Nanobody variants against a dinitrogenase iron-molybdenum cofactor biosynthesis domain

The target was a dinitrogenase iron-molybdenum cofactor biosynthesis domain-containing protein from Bacillaceae.

Target sequence: MIIAMVLGEKETIVPIIEGKVIRLYDVKSGDVQDFENPALKVDTGKRGAVIKWLNERGVHILCSPPSMLCELSYETAKQANFRYYRVQKNTPFFSVKQELASNQLELTEALPKNEIEPSLIPKVSK

Starting nanobody, numbered sequentially rather than by an antibody scheme: QWQLVESGGGLVQAGGSLRLSCTASGFTFSKLIMGWYRQTAGNEREWVAAIQIHDRTYYADSVKGRFTISRDNAKNTVYLQMNSLKPEDTAVYYCAAVGLSESNGFEYEVYWGQGTPVTVSS

Modelled complex:
Amino acid sequence: MIIAMVLGEKETIVPIIEGKVIRLYDVKSGDVQDFENPALKVDTGKRGAVIKWLNERGVHILCSPPSMLCELSYETAKQANFRYYRVQKNTPFFSVKQELASNQLELTEALPKNEIEPSLIPKVSK
Amino acid sequence: QWQLVESGGGLVQAGGSLRLSCTASGFTFSKLIMGWYRQTAGNEREWVAAIQIHDRTYYADSVKGRFTISRDNAKNTVYLQMNSLKPEDTAVYYCAAVGLSESNGFEYEVYWGQGTPVTVSS
Repeated sequence: MIIAMVLGEKETIVPIIEGKVIRLYDVKSGDVQDFENPALKVDTGKRGAVIKWLNERGVHILCSPPSMLCELSYETAKQANFRYYRVQKNTPFFSVKQELASNQLELTEALPKNEIEPSLIPKVSK
Repeated sequence: QWQLVESGGGLVQAGGSLRLSCTASGFTFSKLIMGWYRQTAGNEREWVAAIQIHDRTYYADSVKGRFTISRDNAKNTVYLQMNSLKPEDTAVYYCAAVGLSESNGFEYEVYWGQGTPVTVSS
């Protein structure tokens, strides 16, 4: 089972648009692979770009703090059958590993509506 | 082929009300973000209001408390209820739709209507 997450400072879990690193964590082996966050390479559709990148790699489990996805990227993730481990923003990766090992995190198919960001409105309009 | 058709514009006195409608065809409407924009001559289009896929609403500061955006997915229609209208609200109002690309479900596209004029007289 491979879990994706975006990392901020000191390996803390952050929303897609707030981190420079995507980590793929293999729960069975304990191995991690770090990549540059694809969101850094686009001006619009940052969250959607990450979902596309993960789908191309066969990764469909996301460690998700509030504001991880917006309305459009959440719709894309649902179409690709994504599931989620919900965490608080700035949770250390070390803590996520411990919670997974002790079965303290629940895998869900949905995110609460209040944790989903509005999708970006075109700049000409605002 | 898709289409966005605005209606409900016209001439109204200050303090009055209008309701704009925008009917969409050729889309999966329930998966669209819908918005209203307005434009005066010689200026850029100004965002007015948006309604998200899950019906959360957002407004420009200049219209908060006076305008209400809503949608009816069964009728493929978004509405803008405009109350307490001011001469400054005079503009051409445009419906906009934002949705995921059919050719690439990971990118979004923006679609525009042709506009409906609103004139608010003193």

All structures and binding effects here were computed rather than measured, so read them as predictions.

Trial 1. Versus the starting nanobody, F106E was predicted to bind worse. In CDR3, F106 had rested against target residues I51, K52, N55 and T76, whereas the glutamate variant could not be placed reliably. This helical patch probably suited a large nonpolar ring better than a carboxylate, even with a lysine nearby. The starting sequence remained the working design.

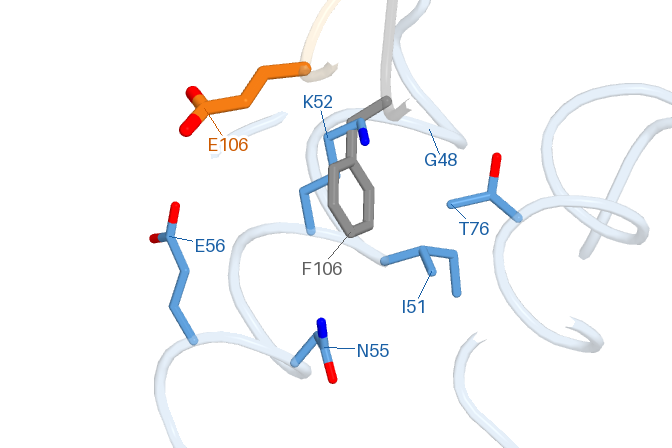
F106E beside target I51, K52, N55 and T76, with the old side chain gray, the new one orange and target residues blue. Throughout, dashed lines are the polar contacts of just the one model drawn; the discussion ignores those that don't recur across predictions.

Trial 2. For Q52D, the computed result was much weaker binding. The CDR2 glutamine had touched target E71 and P118 and hydrogen-bonded to the backbone of target S119. No dependable structure emerged for the variant, but aspartate is shorter, lacks the amide donor and would plausibly be repelled by target E71. Q52 stayed.

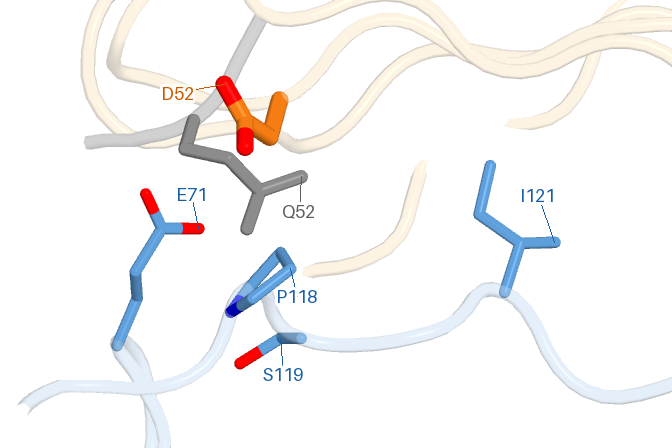
Q52D with target E71, P118, S119 and I121.

Trial 3. Under I53K, the predicted affinity moved downward. I53, also in CDR2, had lain against target E71 and hydrogen-bonded to it through its own backbone. A lysine near a glutamate looks attractive on paper, but the variant's placement was too uncertain to show any pairing. Losing the compact, branched side chain may have unsettled the loop, and the edit was dropped.

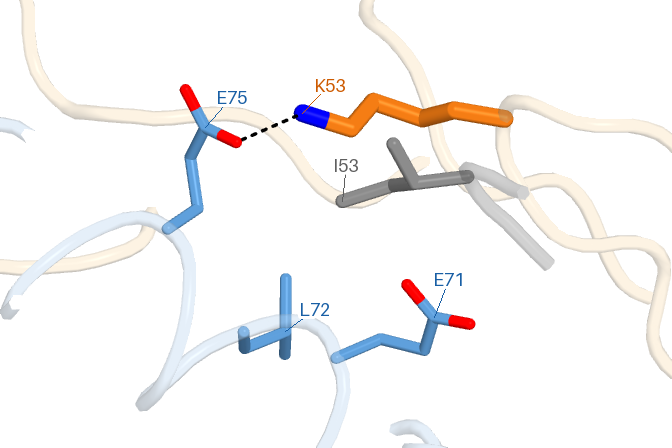
I53K with target E71, L72 and E75.

Trial 4. Y58A was flagged for a predicted affinity gain. The CDR2 tyrosine had leaned on target P118, while alanine made no lasting contact and binder R56 took up packing against that proline. Binder I33 lost contact with target S119, as did binder V110 with target P122. Removing the ring may have given the arginine room, though the contacts did not fully explain the gain. Y58A entered the working design.

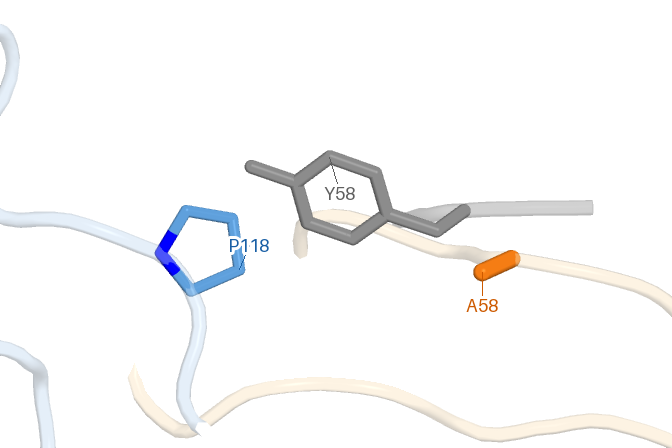
Y58A with target P118.

Trial 5. Judged against the working design, the H54F variant's modelled hold on the target was far firmer. The CDR2 histidine had contacted target E71 and K113, with both its side chain and backbone hydrogen-bonded to the glutamate. Phenylalanine kept the backbone bond and extended the packing to target Y74 and I116, suggesting that nonpolar coverage outweighed the side-chain bond. Elsewhere, binder W47 met target I121, and binder E107 formed a salt bridge with target K52. H54F was carried forward.

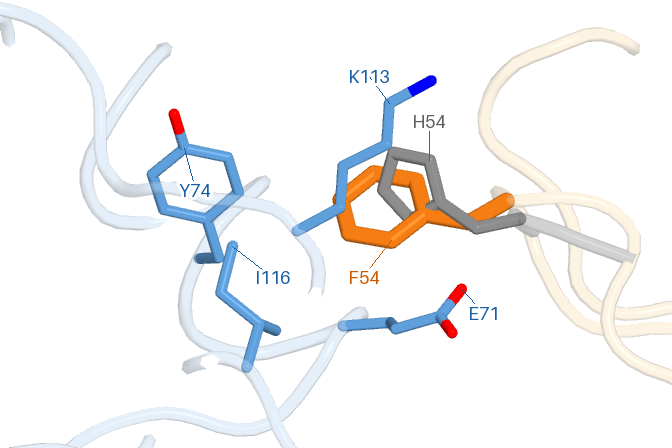
H54F with target E71, Y74, K113 and I116.

Trial 6. Introduced into the binder, I53Y severely compromised the predicted affinity. Isoleucine had provided packing and a backbone hydrogen bond at target E71, and the tyrosine variant gave no trustworthy arrangement to compare. Since lysine had also fared poorly, a reasonable inference was that this CDR2 site had little room for longer side chains. I53 was retained.

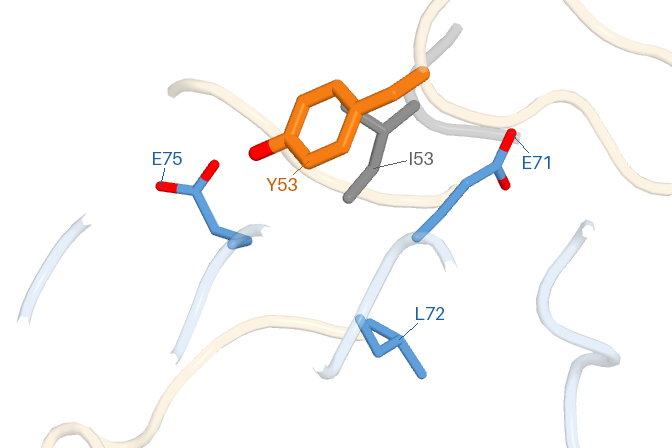
I53Y with target E71, L72 and E75.

Trial 7. Versus the working design, K31I was expected to bind far worse. The CDR1 lysine had lain along target E75 and formed a salt bridge with it, while isoleucine found no consistent partner. Binder L32 picked up target L72 and E75, but the backbone hydrogen bonds from binder I53 and F54 to target E71 disappeared, as did that between binder W47 and target K123. The charge pair probably helped position the wider interface, and K31 stayed.

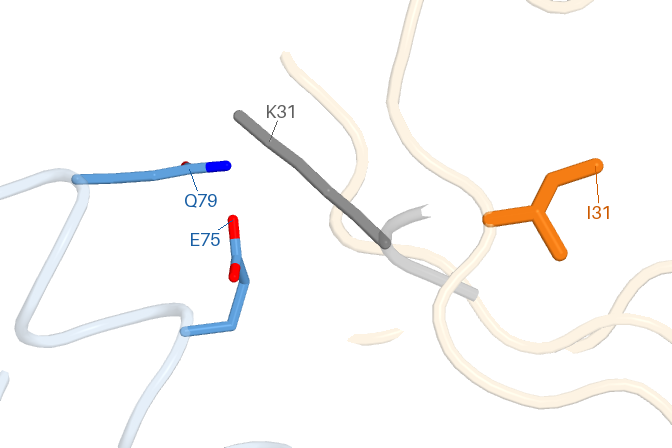
K31I with target E75 and Q79.

Trial 8. For E107D, computed binding was essentially unaltered. Glutamate and aspartate at this CDR3 position each formed a salt bridge with target K52, so the flexible lysine apparently accommodated the shorter acid. The working design kept E107.

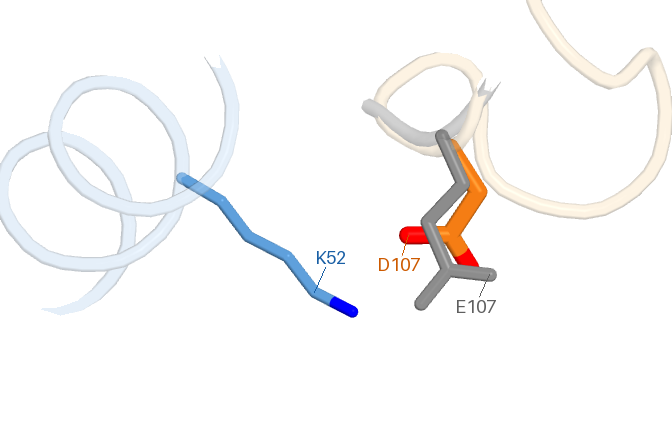
E107D with target K52.

Trial 9. Under G105L+Y108V, the predicted affinity moved upward. In CDR3, G105 had only grazed target T76 and Q79, whereas leucine settled against that threonine and made a backbone hydrogen bond to it. V108 preserved the tyrosine's packing on target L72 but gave up its hydrogen bonds to target T76 and the backbone of target L72 and S73. The bridge from binder E107 to target K52 also went. Neither edit was tested alone, so the credit belonged to the pair, and both joined the working design.

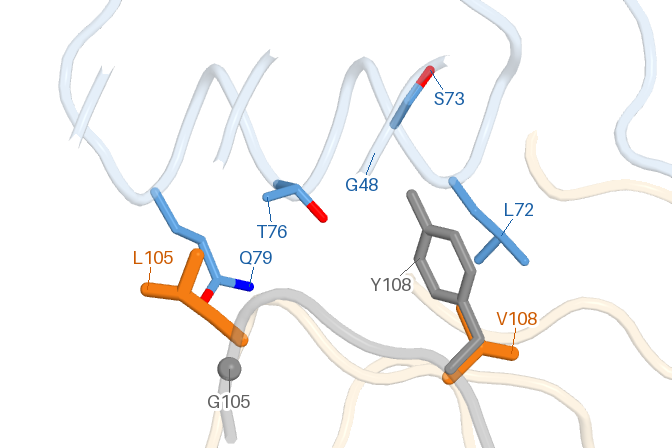
G105L+Y108V with target L72, S73, T76 and Q79.

Trial 10. L100Y was flagged for a predicted affinity loss. The CDR3 leucine had spanned target E75 and T76, while tyrosine reached only the threonine, and binder L105 stopped packing there. Contact between binder I53 and target L72, and a restored bridge from binder E107 to target K52, did not compensate. The larger ring seemed to fit this stretch of helix less well, and L100 was kept.

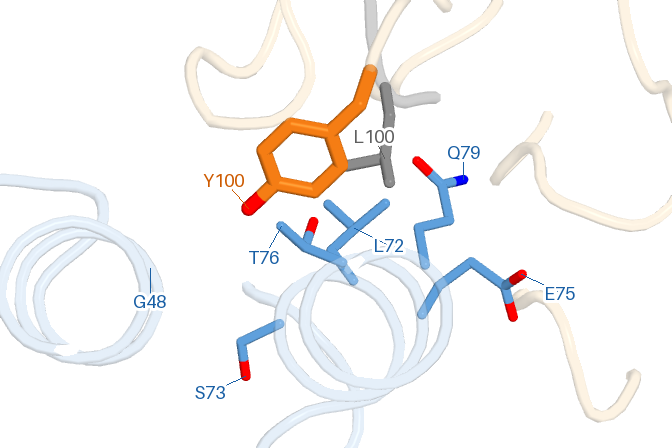
L100Y with target L72, E75, T76 and Q79.

Trial 11. Judged against the working design, the F54N variant's predicted hold was looser. Asparagine retained the packing and backbone bond at target E71 and added a side-chain hydrogen bond, but lost target Y74, K113 and I116. As with histidine, a polar bond from this CDR2 position appeared to be worth less than phenylalanine's broad contact. F54 stayed.

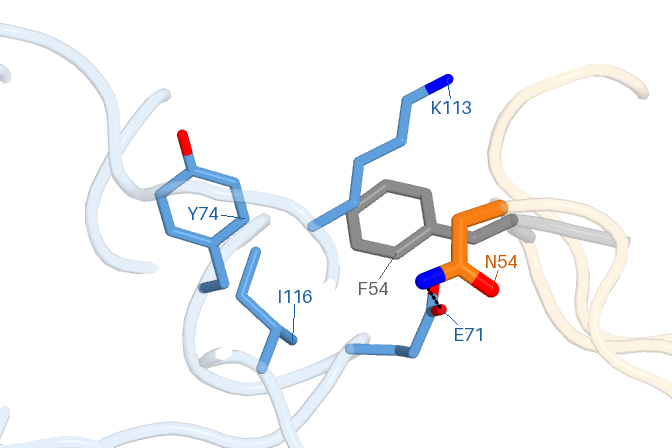
F54N with target E71, Y74, K113 and I116.

Trial 12. Introduced into the binder, L105R left the modelled affinity about the same. Arginine kept the CDR3 backbone hydrogen bond to target T76. It traded leucine's packing there for contact with target Q79 and A80, including a hydrogen bond to the glutamine's backbone. These seemed to be comparable ways of engaging the helix, and the working design retained L105.

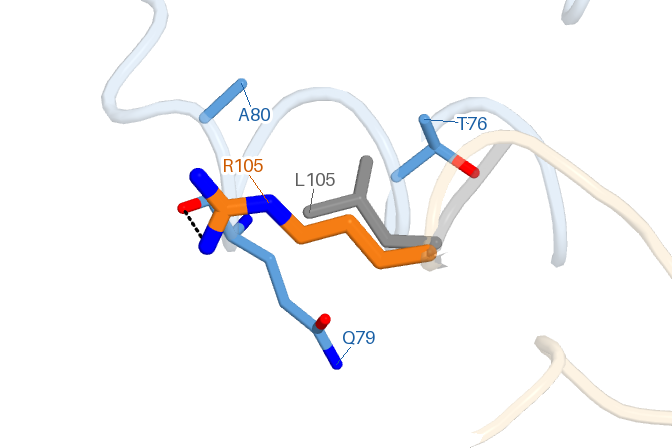
L105R with target T76, Q79 and A80.

Trial 13. Versus the working design, F106H was predicted to bind worse. Histidine left the phenylalanine's patch of target I51, K52, N55 and T76 for target V42 and G45, with its backbone hydrogen-bonded to target T44 and G45. Binder L100 lost its packing on target T76, and binder L105 its backbone bond there. Taken with the glutamate result, this suggested that a nonpolar ring held CDR3 in place. The edit was discarded.

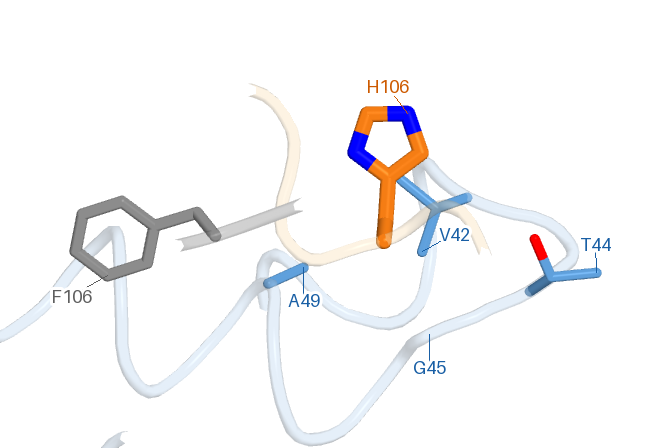
F106H with target V42, T44, G45 and A49, the old binder laid onto the new pose.

Trial 14. For L100T, the computed result was weaker binding. Threonine merely brushed target Q79, where leucine had covered target E75 and T76. Binder K31 lost its salt bridge and binder L105 its grip on target T76, although binder I33, I53 and E107 gained contacts with target S119, L72 and K52, respectively. With both a smaller and a larger replacement disfavored, leucine's size and shape probably mattered, and it stayed.

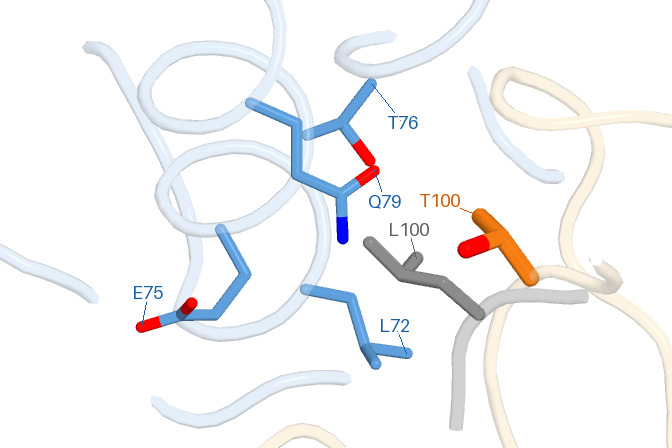
L100T with target L72, E75, T76 and Q79.

Trial 15. Under Q52S+R56Q, the predicted affinity moved sharply downward. In CDR2, serine hydrogen-bonded to target E71 and touched target L120, but lost glutamine's packing and its bond to the target S119 backbone. Q56 still met target P118, without arginine's salt bridge to target E71 or bond to the target I116 backbone. Binder F54 also slipped off target Y74, while binder I33 and Y37 gained packing along target S119 to I121. The lost polar links were a plausible cause, but neither edit could be blamed alone, and neither was kept.

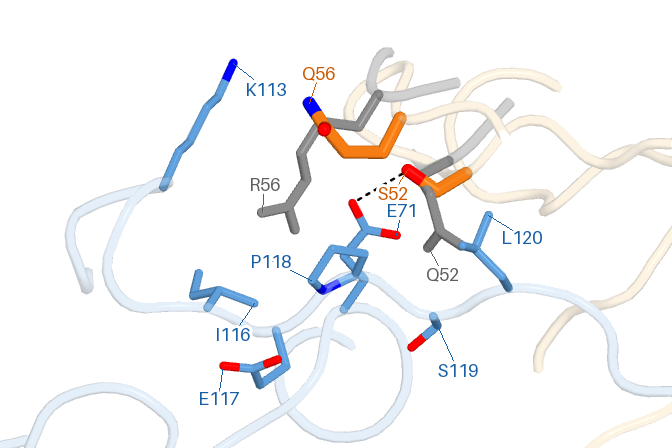
Q52S+R56Q with target E71, I116, P118, S119 and L120.

The best design overall was that of trial 9, carrying H54F+Y58A+G105L+Y108V. It was predicted to bind far better than the start, with a confidently modelled interface.

Final sequence: QWQLVESGGGLVQAGGSLRLSCTASGFTFSKLIMGWYRQTAGNEREWVAAIQIFDRTAYADSVKGRFTISRDNAKNTVYLQMNSLKPEDTAVYYCAAVGLSESNLFEVEVYWGQGTPVTVSS

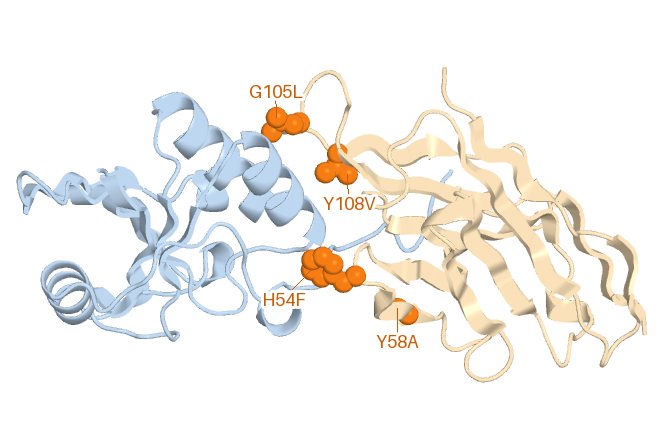
The whole final complex, with the target pale blue, the binder pale orange and side chains that differ from the start as orange spheres.

Against this target, the predictions favored a binder that surrounded the acidic helix bearing E71 and E75. That meant positive charge at binder K31 for target E75, a compact branched residue at binder I53, and a nonpolar ring at binder F54 reaching target Y74, K113 and I116. They also favored keeping binder Q52 and R56, long hydrogen-bond donors that reached the target's loop backbone, with the arginine pairing with target E71. Binder I33 and framework residues Y37, E44, R45, W47, A50 and W112 lined target I121 to S125, though none was varied.

In the binder's CDR3, the predictions favored leucine at 100, phenylalanine at 106, and L105 together with V108, while tolerating arginine at 105 and either acid at 107. In CDR2, alanine was preferred to tyrosine at 58. The changes to avoid were removing the charge at 31, placing an acid at 52, shortening 52 and 56 together, lengthening 53, resizing 100, and putting polar side chains at 54 or 106, even when they offered new hydrogen bonds.